# Substitutions in a minibinder against a Corallococcus PD(D/E)XK endonuclease domain-containing protein

The target is a PD(D/E)XK endonuclease domain-containing protein from Corallococcus.

Target sequence: MMESHSGTNPDSQPRFDFAIHDRKGQTKALVQVKARLGTTRGWAAKYWLKLDALGQRPNADYFLLVTPEKLYVWKIARAKTEGTPTRVLDTSVVLNSYFKRLGTGPEGIKPLAFNMLVGAWLDDLTTAASPGTENEELARTGLLRAIAGGAIREEPV

Starting binder sequence: MTKEEQKKVAREQRDFLLSLQSNKEVRKTIRKLFKYYIKFVETGDIKYLYRFKRTFRKLYKLEPSLPPADQKKLHQNFLKILDSFEEEINS

All structures and effects on binding described here are computed predictions, not laboratory measurements.

## D83T

If D83T is made in the starting design, binding is predicted to stay about the same. The binder's D83, on helix 4, only grazes the target's K110, and threonine makes no lasting contact. The acidic group therefore seems to contribute little, and the starting design remains the incumbent, the best design so far.

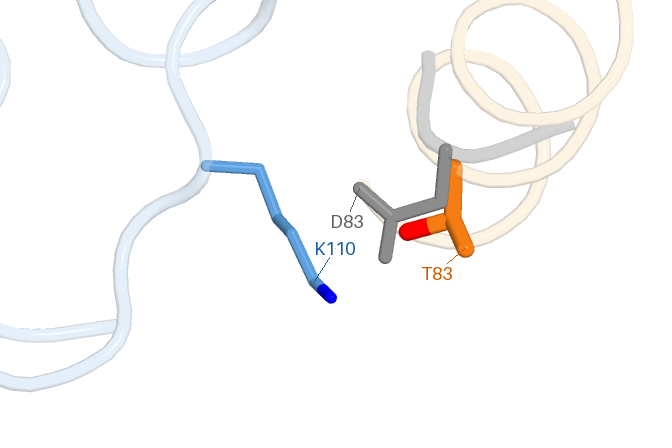
D83T beside the target's K110, with the old side chain in gray, the new one in orange and target residues in blue. Dashes in these pictures mark polar contacts in a single prediction; some don't hold up in repeat predictions, and the text doesn't count them.

## F16N

Our model estimates that F16N strengthens binding. Neither phenylalanine nor the smaller, polar asparagine keeps contact with the target from this helix 1 position. Elsewhere, the binder's L82 gains packing against the target's L112, so the benefit may be indirect. F16N is carried forward.

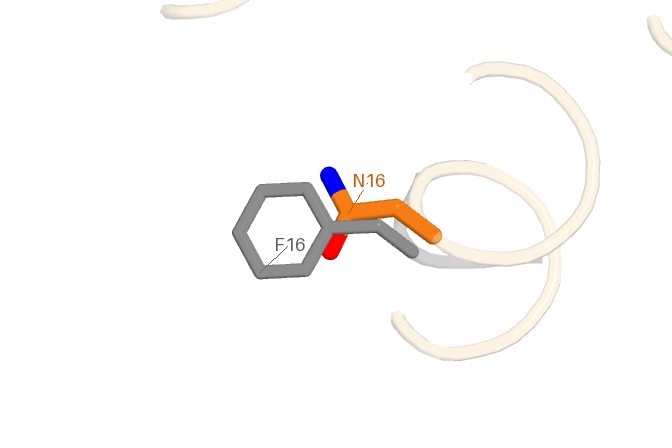
F16N, with no target residue near enough to be drawn.

## P64L

P64L appears to have little effect on predicted binding. Proline and leucine both rest against the target's R101 from helix 3, while the binder's L82 loses its contact with the target's L112. The longer side chain brings no evident advantage alone, and the incumbent stands.

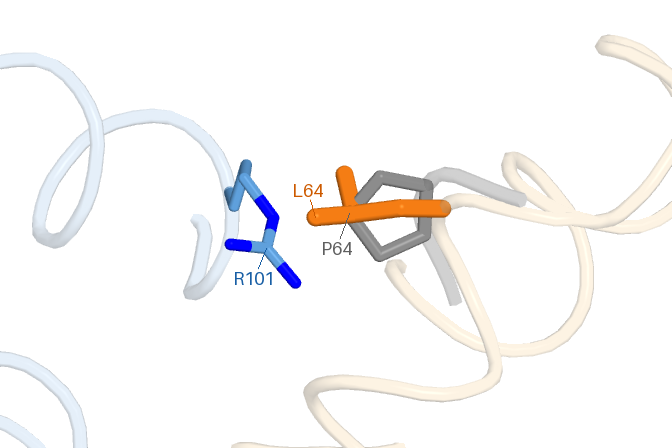
P64L and the target's R101.

## F52N/Y60F/K61L

The predicted affinity of F52N/Y60F/K61L comes out behind that of the incumbent. The binder's Y60 hydrogen-bonds to the backbone of the target's Y98 and lies against Y98, R101 and A120. Phenylalanine keeps this packing and adds the target's L117, but lacks the hydroxyl for that bond. K61L removes a salt bridge to the target's D123, leaving a nonpolar group beside acidic residues. N52 brushes the target's M116, where F52 has no stable contact.

The binder's R57 picks up a bridge to D123, but its H75 loses a hydrogen bond to the R101 backbone, and its L82 and F85 come away from the target's L112. Lost polar bonds are a plausible cause, although no single substitution can be blamed. The design is set aside.

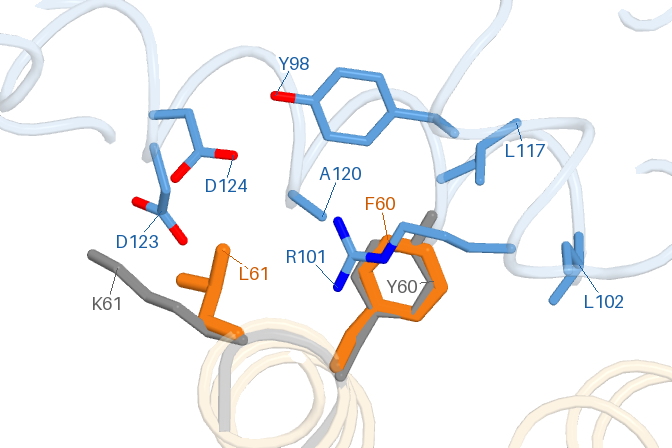
Y60F and K61L among target residues including Y98, R101, A120 and D123.

## H75Q

With H75Q, binding is expected to improve. The binder's H75, on helix 4, hydrogen-bonds to the backbone of the target's K100 and R101 and leans on R101. Glutamine retains only the packing, so the contacts do not explain the gain. H75Q joins F16N in the incumbent.

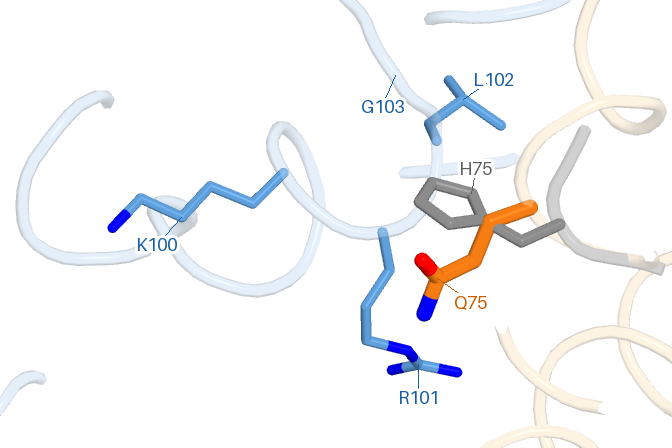
H75Q beside the target's K100, R101, L102 and G103.

## E63D/P64L/F78Y

By our model's estimate, E63D/P64L/F78Y leaves binding essentially unchanged. Each new side chain keeps its predecessor's partner: D63 forms a salt bridge with the target's R101, L64 sits against the same arginine, and Y78 meets the target's L102. The binder's K61 exchanges the target's D123 for D124. Such like-for-like contacts fit a neutral result, and the incumbent is retained.

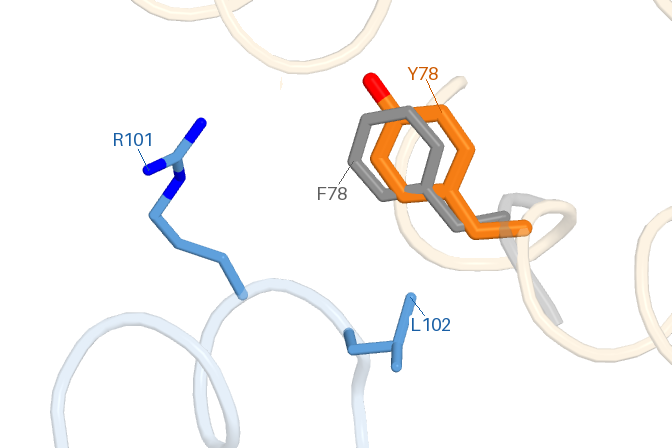
F78Y with the target's R101 and L102.

## Y50H

Y50H appears to impair binding in the model. The binder's Y50, on helix 3, lies along E154, E155 and P156 in the target's C-terminal loop. Histidine gives up these partners for V157, which the binder's I46 also reaches. The binder's K53 and R57 gain packing on the target's L112 and M116, respectively, apparently without making up the loss. The smaller ring may cover the loop less well, and Y50 stays.

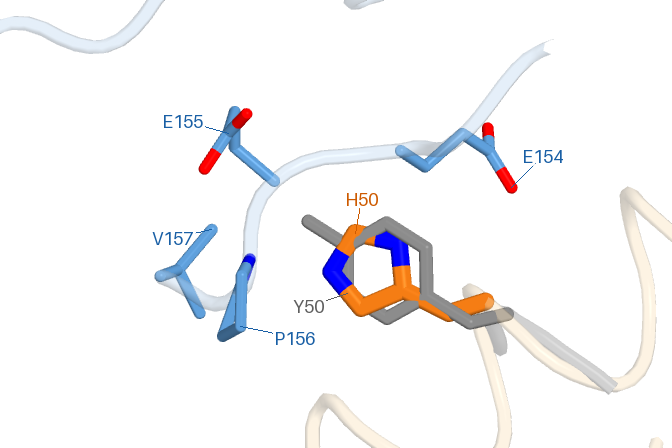
Y50H alongside the target's E154, E155, P156 and V157.

## K35Y

Set against the incumbent, K35Y comes out even in computed affinity. Neither lysine nor tyrosine engages the target steadily from this helix 2 position, which probably explains why exchanging a charge for a ring matters so little. The substitution is not kept.

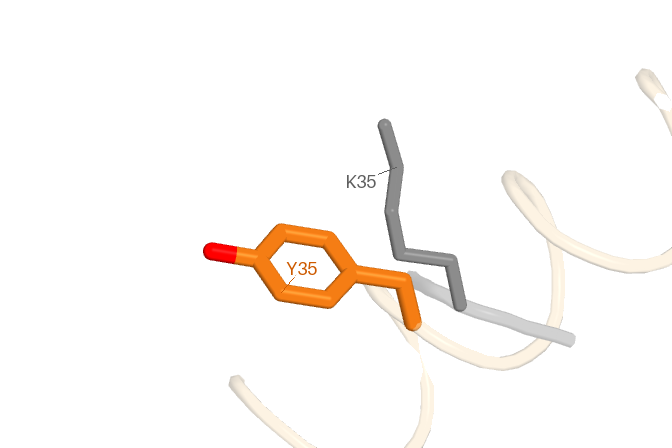
K35Y, with no target residue within drawing distance.

## R54Y/Y60L/E86M

If R54Y/Y60L/E86M is introduced, binding is predicted to be severely compromised. The binder's L60 preserves the hydrogen bond from its own backbone to the target's R101, but loses the tyrosine's bond to Y98 and its packing against Y98, R101 and A120. On helix 4, E86M trades a hydrogen bond to the backbone of the target's L112 for wider packing across K110, L112 and A113. R54Y removes only a glancing contact with the target's E154.

Losing the ring at position 60 and the side-chain bonds to the target's backbone is a likely explanation, though the substitutions are not separated. None is carried forward.

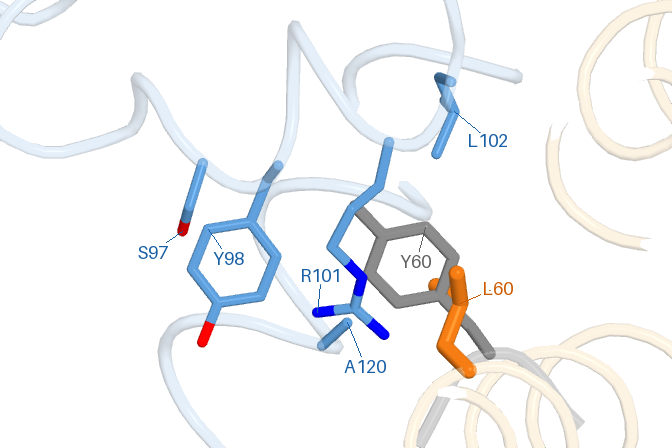
Y60L with the target's S97, Y98, R101, L102 and A120.

## L82Y

Our model estimates that L82Y greatly diminishes binding. The binder's L82, on helix 4, fits against the target's A113 and M116. Tyrosine touches both and also L112, but nearby contacts rearrange, with the binder's K53 shifting its packing from M116 to L112. A rigid ring with a polar tip probably suits this nonpolar patch poorly, even though it reaches more of it. The incumbent keeps leucine.

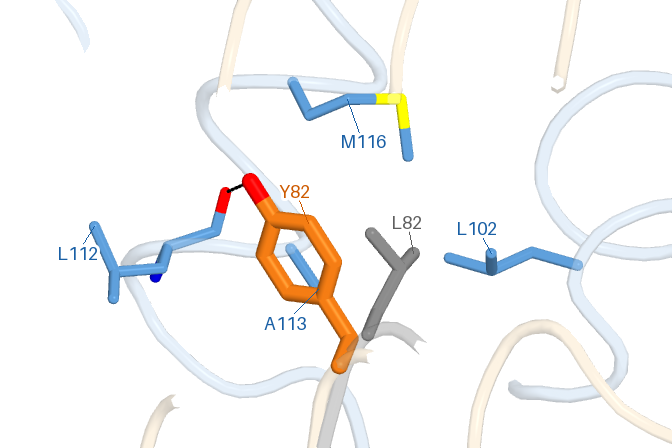
L82Y among the target's L102, L112, A113 and M116.

## Y50N

Y50N appears to weaken predicted binding. Where tyrosine spans the target's E154, E155 and P156, the short asparagine scarcely reaches E154. A new salt bridge from the binder's K61 to the target's D124 does not compensate. Together with Y50H, this suggests that the loop favors a large aromatic surface, and Y50 is again retained.

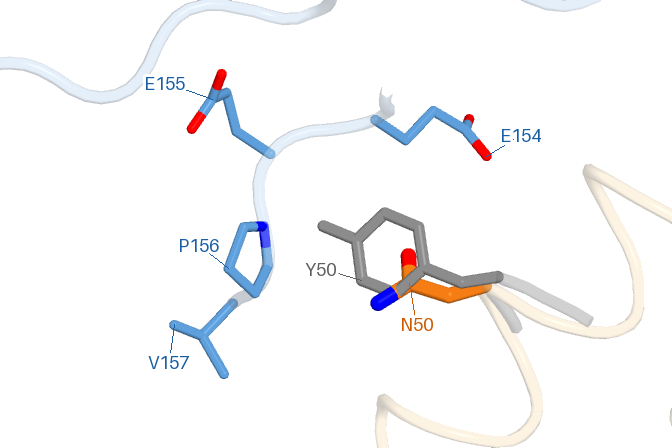
Y50N and the target's E154 through V157.

## P64L/F78Y/E88V

The modelled affinity of P64L/F78Y/E88V comes out ahead of the incumbent's. L64 and Y78 maintain the existing packing against the target's R101 and L102, respectively, and position 88 on helix 4 has no persistent target contact before or after. The additions lie elsewhere: the binder's K53 meets the target's L112, and its K61 hydrogen-bonds to the target's T127.

P64L/F78Y is neutral when accompanied by E63D, so either E88V helps indirectly or E63D masks a benefit of the pair. All three substitutions enter the incumbent.

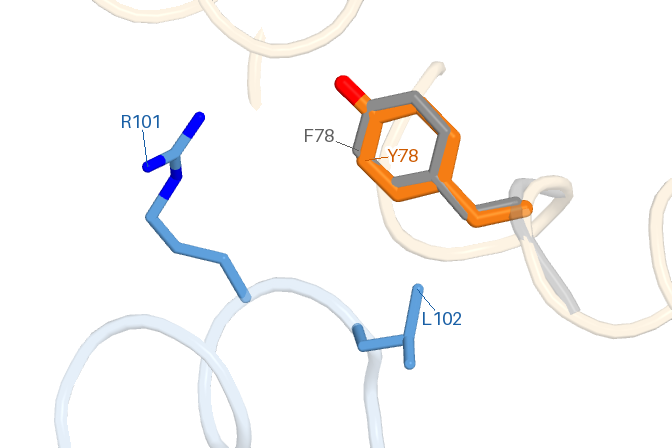
F78Y, as part of P64L/F78Y/E88V, beside the target's R101 and L102.

## L82W

If L82W is made, binding is expected to suffer. Tryptophan contacts the same target residues as leucine: L112, A113 and M116. Around it, the binder's L49, F56 and Y60 gain packing, while its K61 loses the hydrogen bond to the target's T127. As with tyrosine, aromatic bulk may alter how the helices seat against the target. The design is not adopted.

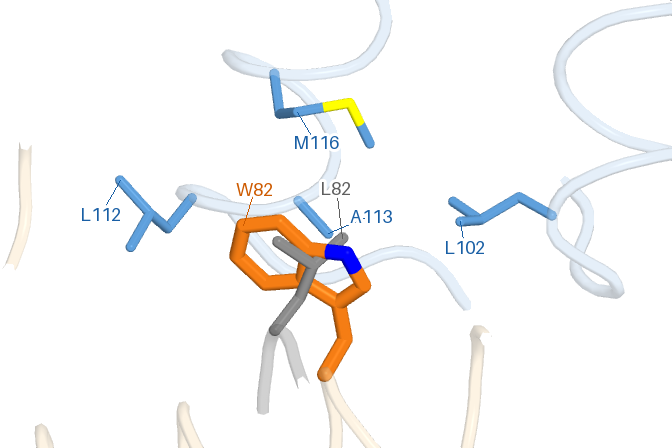
L82W with the target's L102, L112, A113 and M116.

## F85V

Our model finds no appreciable change in binding with F85V. Valine still reaches the target's L112 from helix 4, although the binder's neighboring E86 stops packing against that residue. A smaller hydrophobic side chain thus seems sufficient, but the incumbent keeps F85.

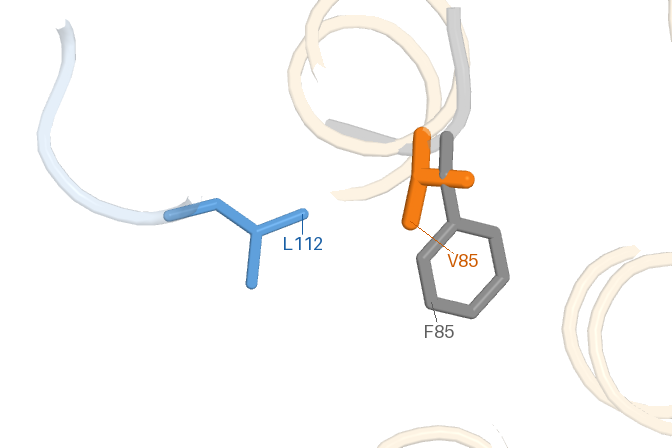
F85V next to the target's L112.

## N16H/L49K/K53N

N16H/L49K/K53N appears to leave predicted binding much as it is. The binder's K53, on helix 3, packs against the target's L112, M116 and E154, hydrogen-bonds to N115 and forms a salt bridge with E154. Asparagine only skims these residues. K49 lightly touches L112, where L49 has no regular contact, and position 16 stays out of the interface. The binder's D83 gains packing on the target's K110, and its K61 loses the bond to T127.

The contacts do not explain why so much can be lost at no evident cost. K53 may be dispensable, or the accompanying substitutions may compensate. The incumbent is unchanged.

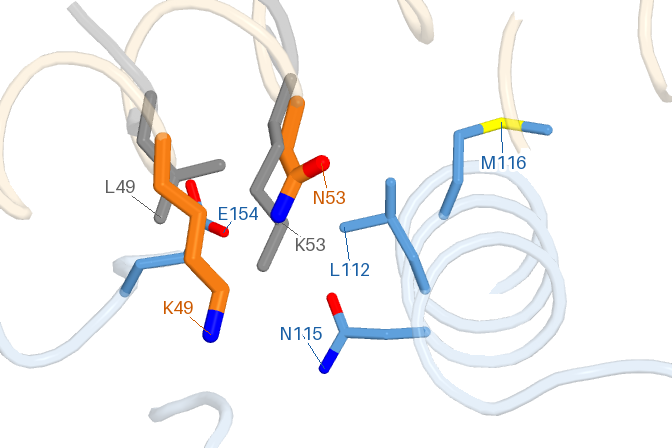
K53N and L49K with the target's L112, N115, M116 and E154.

## F16N/P64L/H75Q/F78Y/E88V

The best design of the series carries F16N/P64L/H75Q/F78Y/E88V. It is predicted to bind far better than the starting design, and its interface is modelled with confidence.

Final binder sequence: MTKEEQKKVAREQRDNLLSLQSNKEVRKTIRKLFKYYIKFVETGDIKYLYRFKRTFRKLYKLELSLPPADQKKLQQNYLKILDSFEEVINS

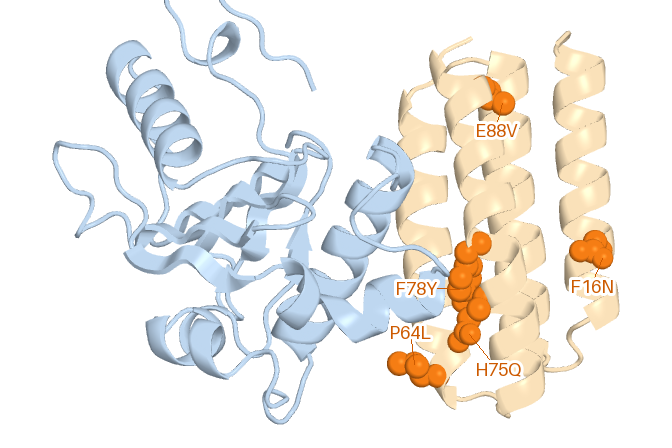
The whole final complex, with the target in pale blue, the binder in pale orange and side chains that differ from the start as orange spheres.

The predictions favor an interface carried by binder helices 3 and 4. The clearest preferences, each supported by single substitutions, are leucine at position 82 against the target's L112, A113 and M116, and tyrosine at position 50 along the target's E154 and E155. Combined substitutions give less direct support for tyrosine at 60 and glutamate at 86, which bond to the target's backbone at Y98 and L112, and for lysine at 61 beside the target's D123 and D124.

Around these, the best design places an acidic residue at 63, leucine at 64 and glutamine at 75 against the target's R101, and an aromatic ring at 78 against its L102. Either phenylalanine or valine serves at 85. The binder's F56, R57 and L79 also make contact but are never varied, so their requirements remain open.

The predictions disfavor bulky aromatics at 82, smaller polar residues at 50, and combinations that remove the tyrosine at 60. They favor preserving these positions while varying the surroundings, including sites such as 16 that lie outside the interface, and they do not reliably reward added contacts alone.